Shaping a nanobody against YtxJ

A proline in a loop near the amino terminus marks the site considered here on YtxJ, a bacillithiol system redox-active protein from Ignavibacteriota. Around it lie helix-borne leucines and a cluster of polar side chains. The binder is a 125-residue nanobody. All structures and outcomes come from a predictive model's assessment of the interface, and none has been measured.

The target sequence, possibly a single domain, is MQENQINIAPIQNLQEESFRQLLVEPIVVLYKHSPSCGVSLFAQSEILQFALKHTEIPVYQVDVLRQRPLSTLIATETGIPHKSPQVILLREGKPLWNTSHFKIRATTLADVIAKV

The starting nanobody is QVQLVESGGGVVQTGDSLMLSCTVSGHLSGVILEGWFRQTPRKQREFVAAIEPYFGIPIYGNSVKGRFTVSRDNAKNMVYLRMNSLKPEDTAVYFCAVLVLELDDDGQLEWKFYWGQGTQVTVSS

Predicted complex (target, then binder):
Amino acid sequence: MQENQINIAPIQNLQEESFRQLLVEPIVVLYKHSPSCGVSLFAQSEILQFALKHTEIPVYQVDVLRQRPLSTLIATETGIPHKSPQVILLREGKPLWNTSHFKIRATTLADVIAKV
Amino acid sequence: QVQLVESGGGVVQTGDSLMLSCTVSGHLSGVILEGWFRQTPRKQREFVAAIEPYFGIPIYGNSVKGRFTVSRDNAKNMVYLRMNSLKPEDTAVYFCAVLVLELDDDGQLEWKFYWGQGTQVTVSS
């Protein structure tokens, strides 16, 4: 038994007090999740698939219903209109790309990451 | 208390097939994935394959796609990994894993892994 094995989750939930730390990261994937819709279940599966294959890329999840102030702050600070589900790629705090709903695909996200 | 018990590991030759199984027991809520990771000495644990239990969608790591198949027996609460066309590079300890998303004491969502003890797979040239 190896109890000391790292319990490193592929996705972290973002807390409001940590948002500024994202702004200095070289690359961050920010995922807005709505637990009340089936489109978000599909999107979460796609984001998870990406995260499991790209462990070097930080991936953060925001629950748009439980964390409305954070969801609003993200839209204001990035200039990207709010949608859910939505994924936003940040490079040193600047939004390079985003998409939403059924367009959220692990393969698309991997392709975008490869070109930055 | 959650327990994950792997079986089916062993020594095989290049090109062989092998099937691993994992029994998942205990009380789990918020299960997101059930699957397999592997590790060689001095390397980070690598994702192999998993299945999302709600939609039944399999997910594969790039190095095993097309060769490995993950599946689930819901009645027995077991997860399987069929490994075909094995290569020496597949030699590793294989860990059964369950990823959950649950609320912590502060009411915040937290992603957590539960791990089995591992089973050795050795692929000879």

Numbering is sequential along each chain and follows no antibody scheme. Initially, the nanobody's CDR3 loop covers the proline, target P10, and its neighbours, while CDR1 and CDR2 meet the helical surface from target L41 to Q49. Each round mutates the parent, the best design so far, and is judged against it.

Round 1 combines Q108S, L109R and K112T in CDR3. Q108 lies against target Q15, L109 grazes target N13 and D63, and K112 has no stable partner. The result is a large predicted loss, and the model cannot place the binder reliably. Arginine might seem a natural match for the nearby aspartate, but its effect cannot be separated from the others.

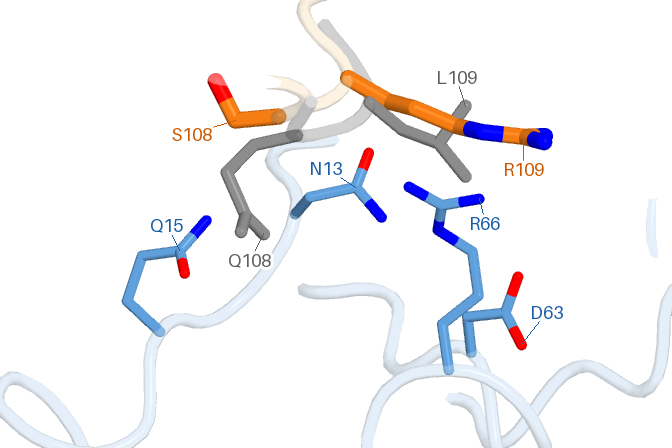
L109R and Q108S overlaid on the parent's pose near target N13, Q15, D63 and R66, with old side chains gray, new ones orange and target residues blue. Dashes in these pictures mark polar contacts in a single prediction; the text goes by what most predictions agree on, which may be fewer bonds.

Round 2 makes I59H in CDR2 with W111N and K112L in CDR3. I59 rests on target Q49, K112 lacks a partner, and W111 covers target I11, Q12 and Q44 while hydrogen bonding to N13. The variant is much less likely to bind, by the model, and its position is unresolved. Removing the broad indole ring is a plausible, unisolated cause.

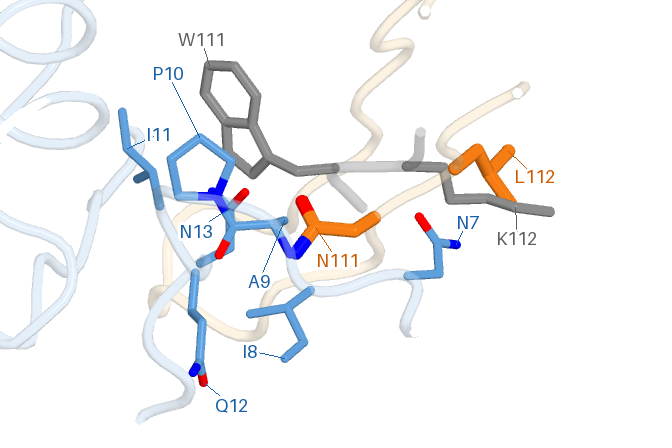
W111N and K112L overlaid on the parent's pose beside target residues N7 to N13.

Round 3 tests I32G, at a CDR1 isoleucine that only brushes target Q44 and L48. This is expected to reduce affinity sharply, and no dependable complex emerges. Such light contacts hardly explain the result; glycine may instead loosen the loop by adding flexibility and removing internal packing.

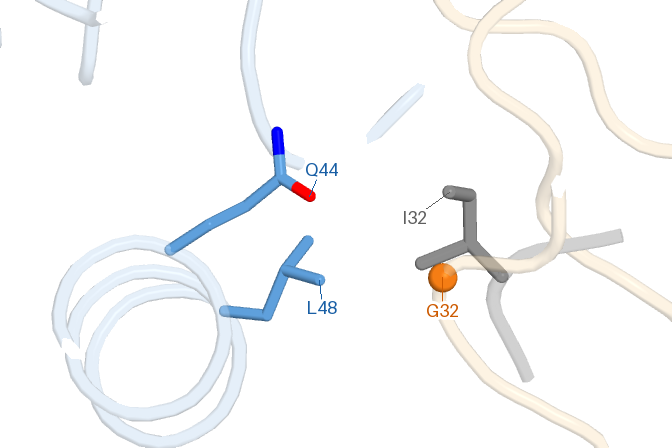
I32G near target Q44 and L48.

Round 4 introduces L109P, replacing the leucine at the edge of target N13 and D63. Predicted binding is essentially unchanged. The proline gains a backbone hydrogen bond to target N13 and leans on D63, while binder L103 reaches target R66. Added contacts evidently need not add up to a better interface.

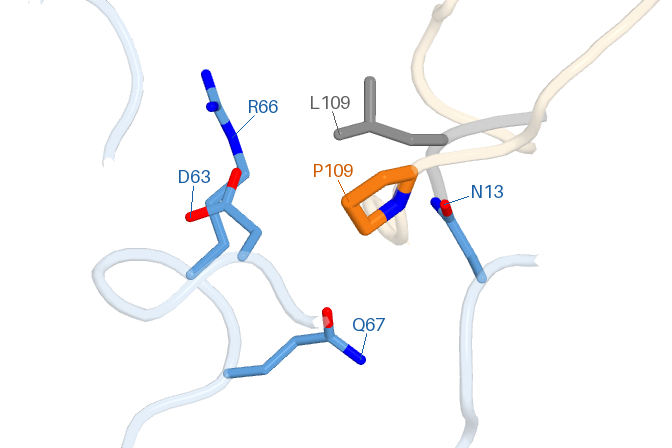
L109P with target N13, D63, R66 and Q67.

Round 5 joins L33A in CDR1 to L109Q and W111Y. L33 sits against target L48, L109 skims target N13 and D63, and W111 spans target I11 to N13 and Q44. The model rates the variant level with the parent. In a shifted pose, Q109 hydrogen bonds to target N13 through the backbone and also to Q61, and Y111 bonds to target Q44 and Q61. A33 scarcely reaches target L48, and binder F55 leaves target L41. Polar gains may be offsetting lost packing.

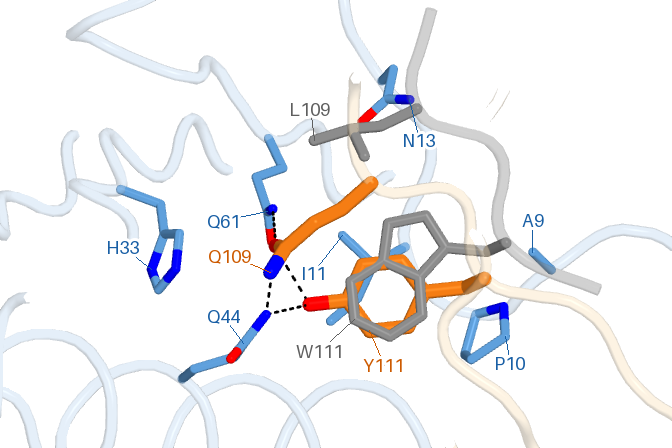
W111Y and L109Q among target P10, I11, N13, H33, Q44 and Q61.

Round 6 tries L109N at the same lightly engaged leucine. The prediction again shows no appreciable change. Asparagine forms the backbone bond to target N13 and another hydrogen bond to D63, perhaps only repaying the cost of taking these polar groups out of water.

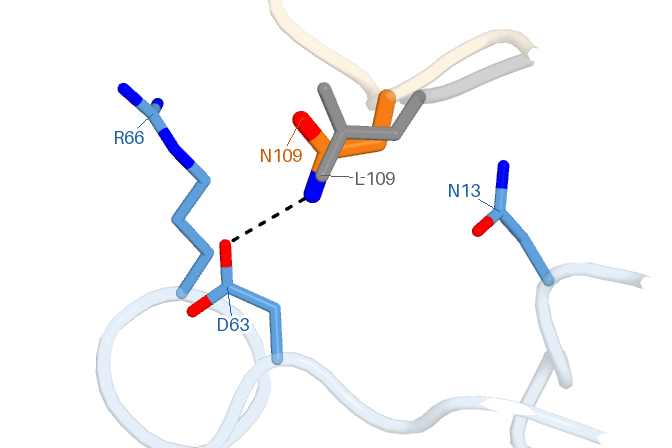
L109N beside target N13, D63 and R66.

Round 7 makes L109Q alone, with the parent's leucine still just touching target N13 and D63. It yields a predicted gain and becomes the parent. Glutamine makes the backbone bond to target N13 and hydrogen bonds to Q44 and Q61. The pose shifts, bringing binder W111 onto target P10 and away from Q12 and N13. Since proline and asparagine also make the backbone bond, the advantage probably comes from the longer amide reaching the target glutamines.

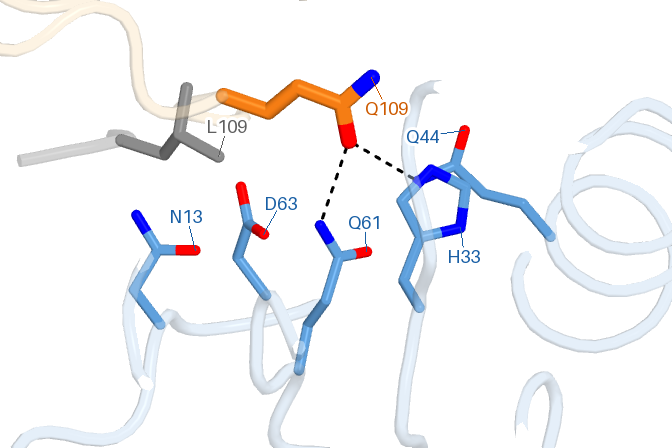
L109Q with target N13, H33, Q44, Q61 and D63.

Round 8 applies L33A to this parent, where L33 lightly contacts target L48 and L52. The variant is predicted to bind far worse, with no trustworthy pose. Leucine may supply useful hydrophobic bulk or support CDR1. Yet the round 5 design, which differs only by also carrying Y111, remained docked, so the penalty seems to depend on context.

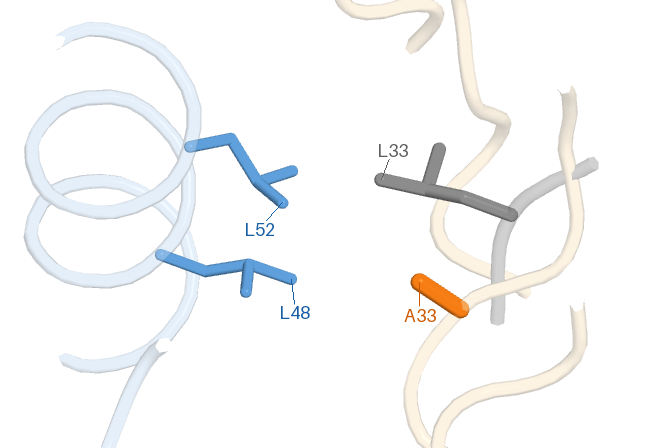
L33A facing target L48 and L52.

Round 9 changes CDR3 with L99D, G107M and F113L. L99 lies on target P10 and L48, G107 grazes target R66, and F113 covers target I8 and P10. A steep predicted loss follows, and the docking becomes uncertain. A carboxylate against proline and leucine is a likely liability, although the lost aromatic ring or glycine could also contribute.

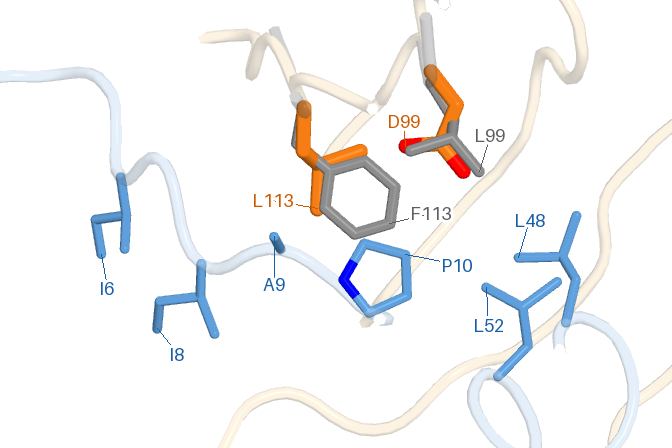
F113L and L99D overlaid on the parent's pose near target I8, P10, L48 and L52.

Round 10 brings together L33R, G107K and E110G. The original residues are all marginal contacts: L33 with target L48 and L52, G107 with target R66, and E110 with target N13. The combination is expected to reduce affinity greatly. R33 nevertheless lies against target L48, K107 makes a backbone bond to target R66, and G110 stays near target N13. These contacts do not account for the loss, though positive charge beside leucines and an arginine may be unfavorable.

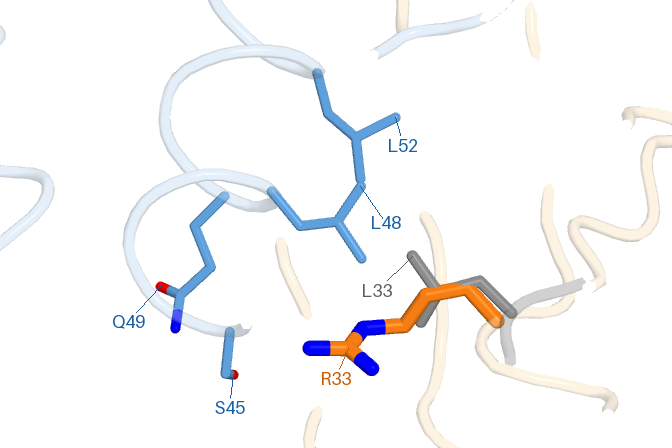
L33R near target S45, L48, Q49 and L52.

Round 11 comprises L33V, I59D and F113N. L33 brushes target L48 and L52, I59 skirts target Q49, L52 and K53, and F113 rests on target I8 and P10. The variant is predicted to bind worse. D59 forms a salt bridge with target K53, V33 meets target L52, and N113 stays on target P10. However, binder L99 loses target L48, W111 loses target P10, and Q109 loses its backbone bond to target N13. The salt bridge apparently cannot compensate.

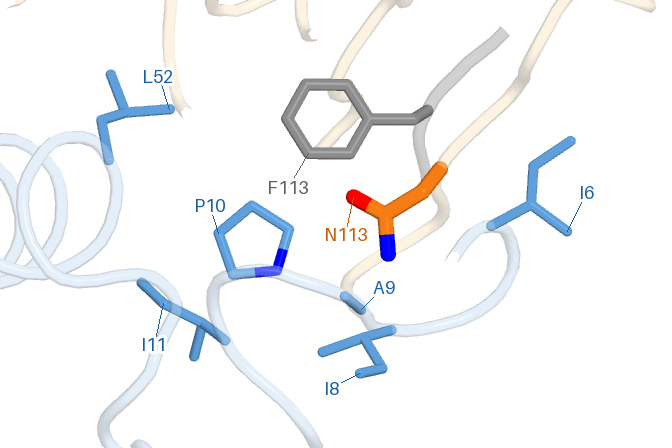
F113N near target I6, I8, A9, P10, I11 and L52.

Round 12 makes Q108L, where the glutamine now contacts target N13 and hydrogen bonds to Q67. The model finds this variant more likely to bind, and it is carried forward. Leucine nestles against target D63, R66 and Q67, although binder D106 loses a backbone bond to target R66 and F113 slips off target I8. Polar residues have carbon-rich stems, and covering them may be worth more than an exposed hydrogen bond.

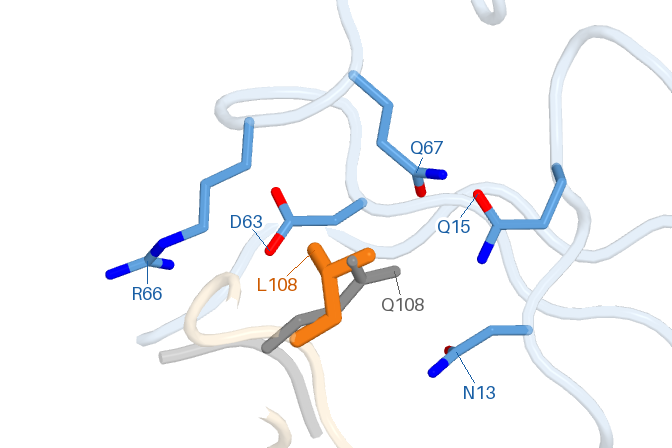
Q108L among target N13, Q15, D63, R66 and Q67.

Round 13 combines E102N, D106Q and W111Y in CDR3. E102 has no consistent partner, D106 grazes target R66, and W111 contacts target P10, I11, Q44 and L48. The set is expected to enhance affinity and enters the parent. Y111 keeps the nonpolar contacts and hydrogen bonds to target Q44, while binder Q109 gains a bond to target H33. N102 remains unengaged, and Q106 skims target Q15 and R66. A ring bearing a hydroxyl plausibly suits this mixed surface, but removing two negative charges may also help.

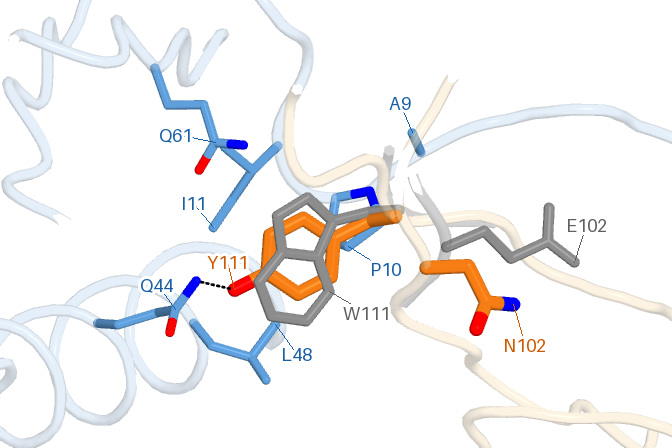
W111Y and E102N, with target P10, I11, Q44, L48 and Q61.

Round 14 introduces L101V, L108S and Y111T. L101 just reaches target Q44, L108 lies among target N13, D63, R66 and Q67, and Y111 contacts target P10, I11, Q44 and L48. Predicted binding falls heavily, leaving no credible arrangement. Every substitution shortens a side chain, so CDR3 probably no longer fills the site.

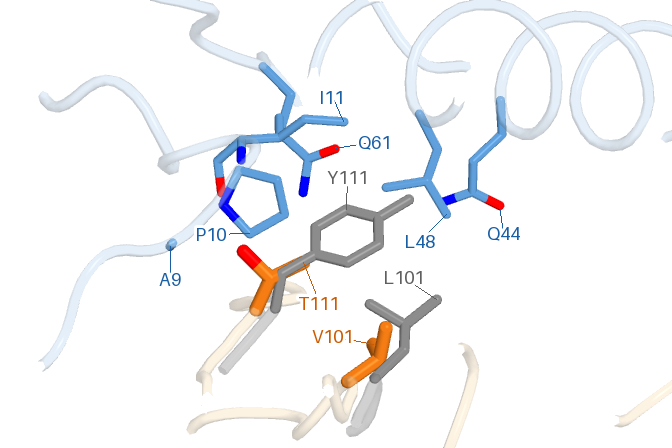
Y111T and L101V overlaid on the parent's pose near target P10, I11, Q44, L48 and Q61.

Round 15 tests Q109P, Y111W and F113Y. Q109 hydrogen bonds to target N13, H33 and Q44, Y111 bonds to target Q44, and F113 lies on target P10. The outcome is a large predicted loss. P109 merely touches target N13, W111 contacts target I11, Q44 and L48, and Y113 covers target A9 and P10. The hydrogen bonds from positions 109 and 111 vanish, a likely explanation even though aromatic bulk is preserved.

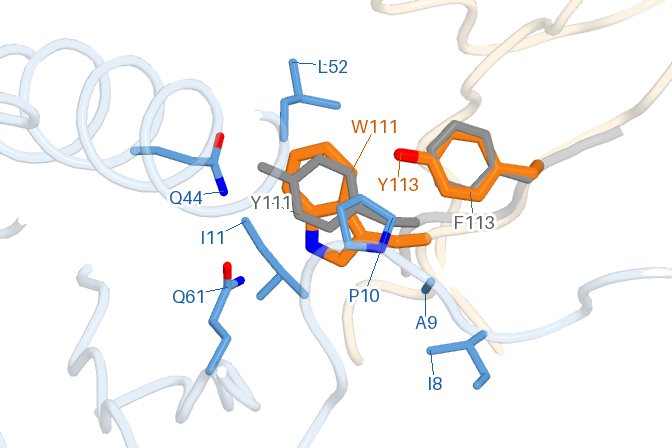
Y111W and F113Y near target A9, P10, I11, Q44 and Q61.

Round 16 makes F113N alone, replacing the ring that rests on target P10. The variant is less likely to bind, by the model. Asparagine hydrogen bonds to the backbone of target I8 but leaves the proline, and binder Q109 loses its bond to target H33. Aromatic faces pair well with proline rings, and a small amide seems an inadequate substitute.

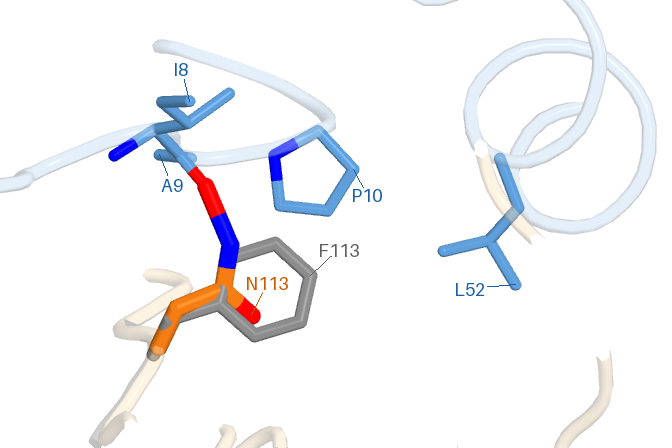
F113N beside target I8, A9, P10 and L52.

Round 17 groups L108K, F113V and Y114E in CDR3. L108 contacts target N13, D63, R66 and Q67, F113 covers target P10, and Y114 brushes target N4. The design is predicted to bind much worse and cannot be positioned with confidence. Lysine beside target R66 and the missing ring at 113 are both reasonable suspects.

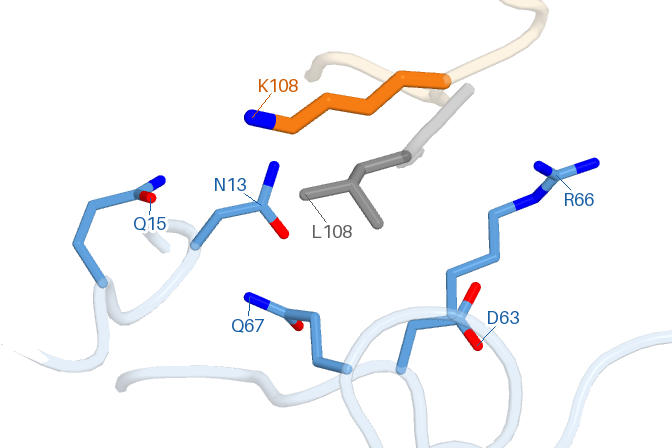
L108K overlaid on the parent's pose among target N13, Q15, D63, R66 and Q67.

Round 18 pairs P53L and Y54I in CDR2 with D104N in CDR3. Neither P53 nor Y54 holds a lasting contact in the parent, and D104 grazes target N13. There is a predicted gain, and all three are retained. The pose shifts: I54 settles on target Q44 and S45, binder F55 on target L41 and F42, and L33 on target L52, while Y111 leaves target P10 and L48. L53 remains off the target, and N104 still only brushes target N13. A reshaped CDR2 may fit the helix more closely, though no single mutation can be credited.

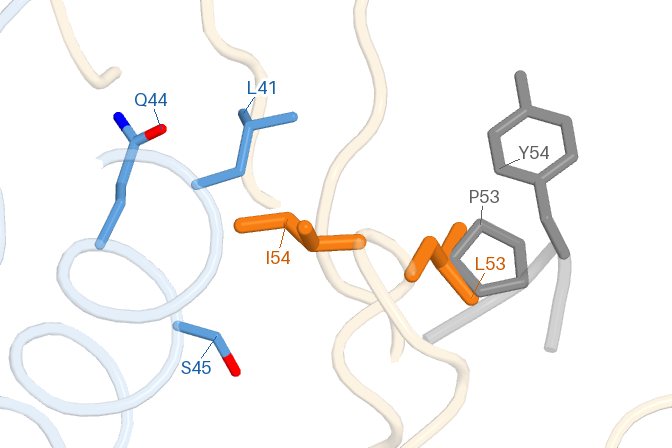
Y54I and P53L near target L41, Q44 and S45, with the previous binder overlaid on the new pose.

This variant is the best overall, with a confidently modelled interface and a large predicted gain over the start. It carries P53L, Y54I, E102N, D104N, D106Q, Q108L, L109Q and W111Y.

Its sequence is QVQLVESGGGVVQTGDSLMLSCTVSGHLSGVILEGWFRQTPRKQREFVAAIELIFGIPIYGNSVKGRFTVSRDNAKNMVYLRMNSLKPEDTAVYFCAVLVLNLNDQGLQEYKFYWGQGTQVTVSS

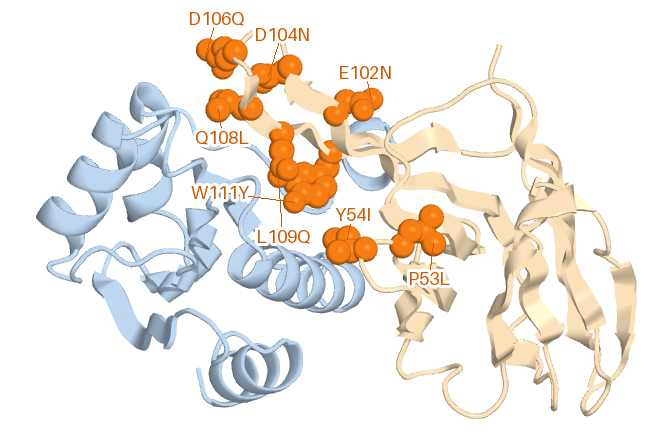
The final complex, with the target pale blue, the binder pale orange and the side chains that differ from the start as orange spheres.

The predictions favor a binder whose CDR3 matches both the nonpolar and polar parts of this site. Position 109 prefers glutamine, long enough to hydrogen bond with target Q44 and Q61, and position 108 prefers leucine against target D63, R66 and Q67. Position 113 is better served by phenylalanine on target P10 than by asparagine. These preferences rest on single mutations. Evidence from combinations supports an aromatic residue at 111, probably tyrosine, covering target I11 and bonding to the same glutamines, and leucine at 99 against target P10 and L48. Along the helical surface, the favored design keeps I32 and places hydrophobic L33, F47, I54, F55 and I59 against the stretch from target L41 to K53.

The model generally disfavors shrinking these side chains, including lightly contacting ones in CDR1, and the combinations that put charge beside target P10, L48 or R66 in place of nonpolar residues fare poorly. A new hydrogen bond or salt bridge is not sufficient for a predicted gain, particularly when existing packing is given up to make it.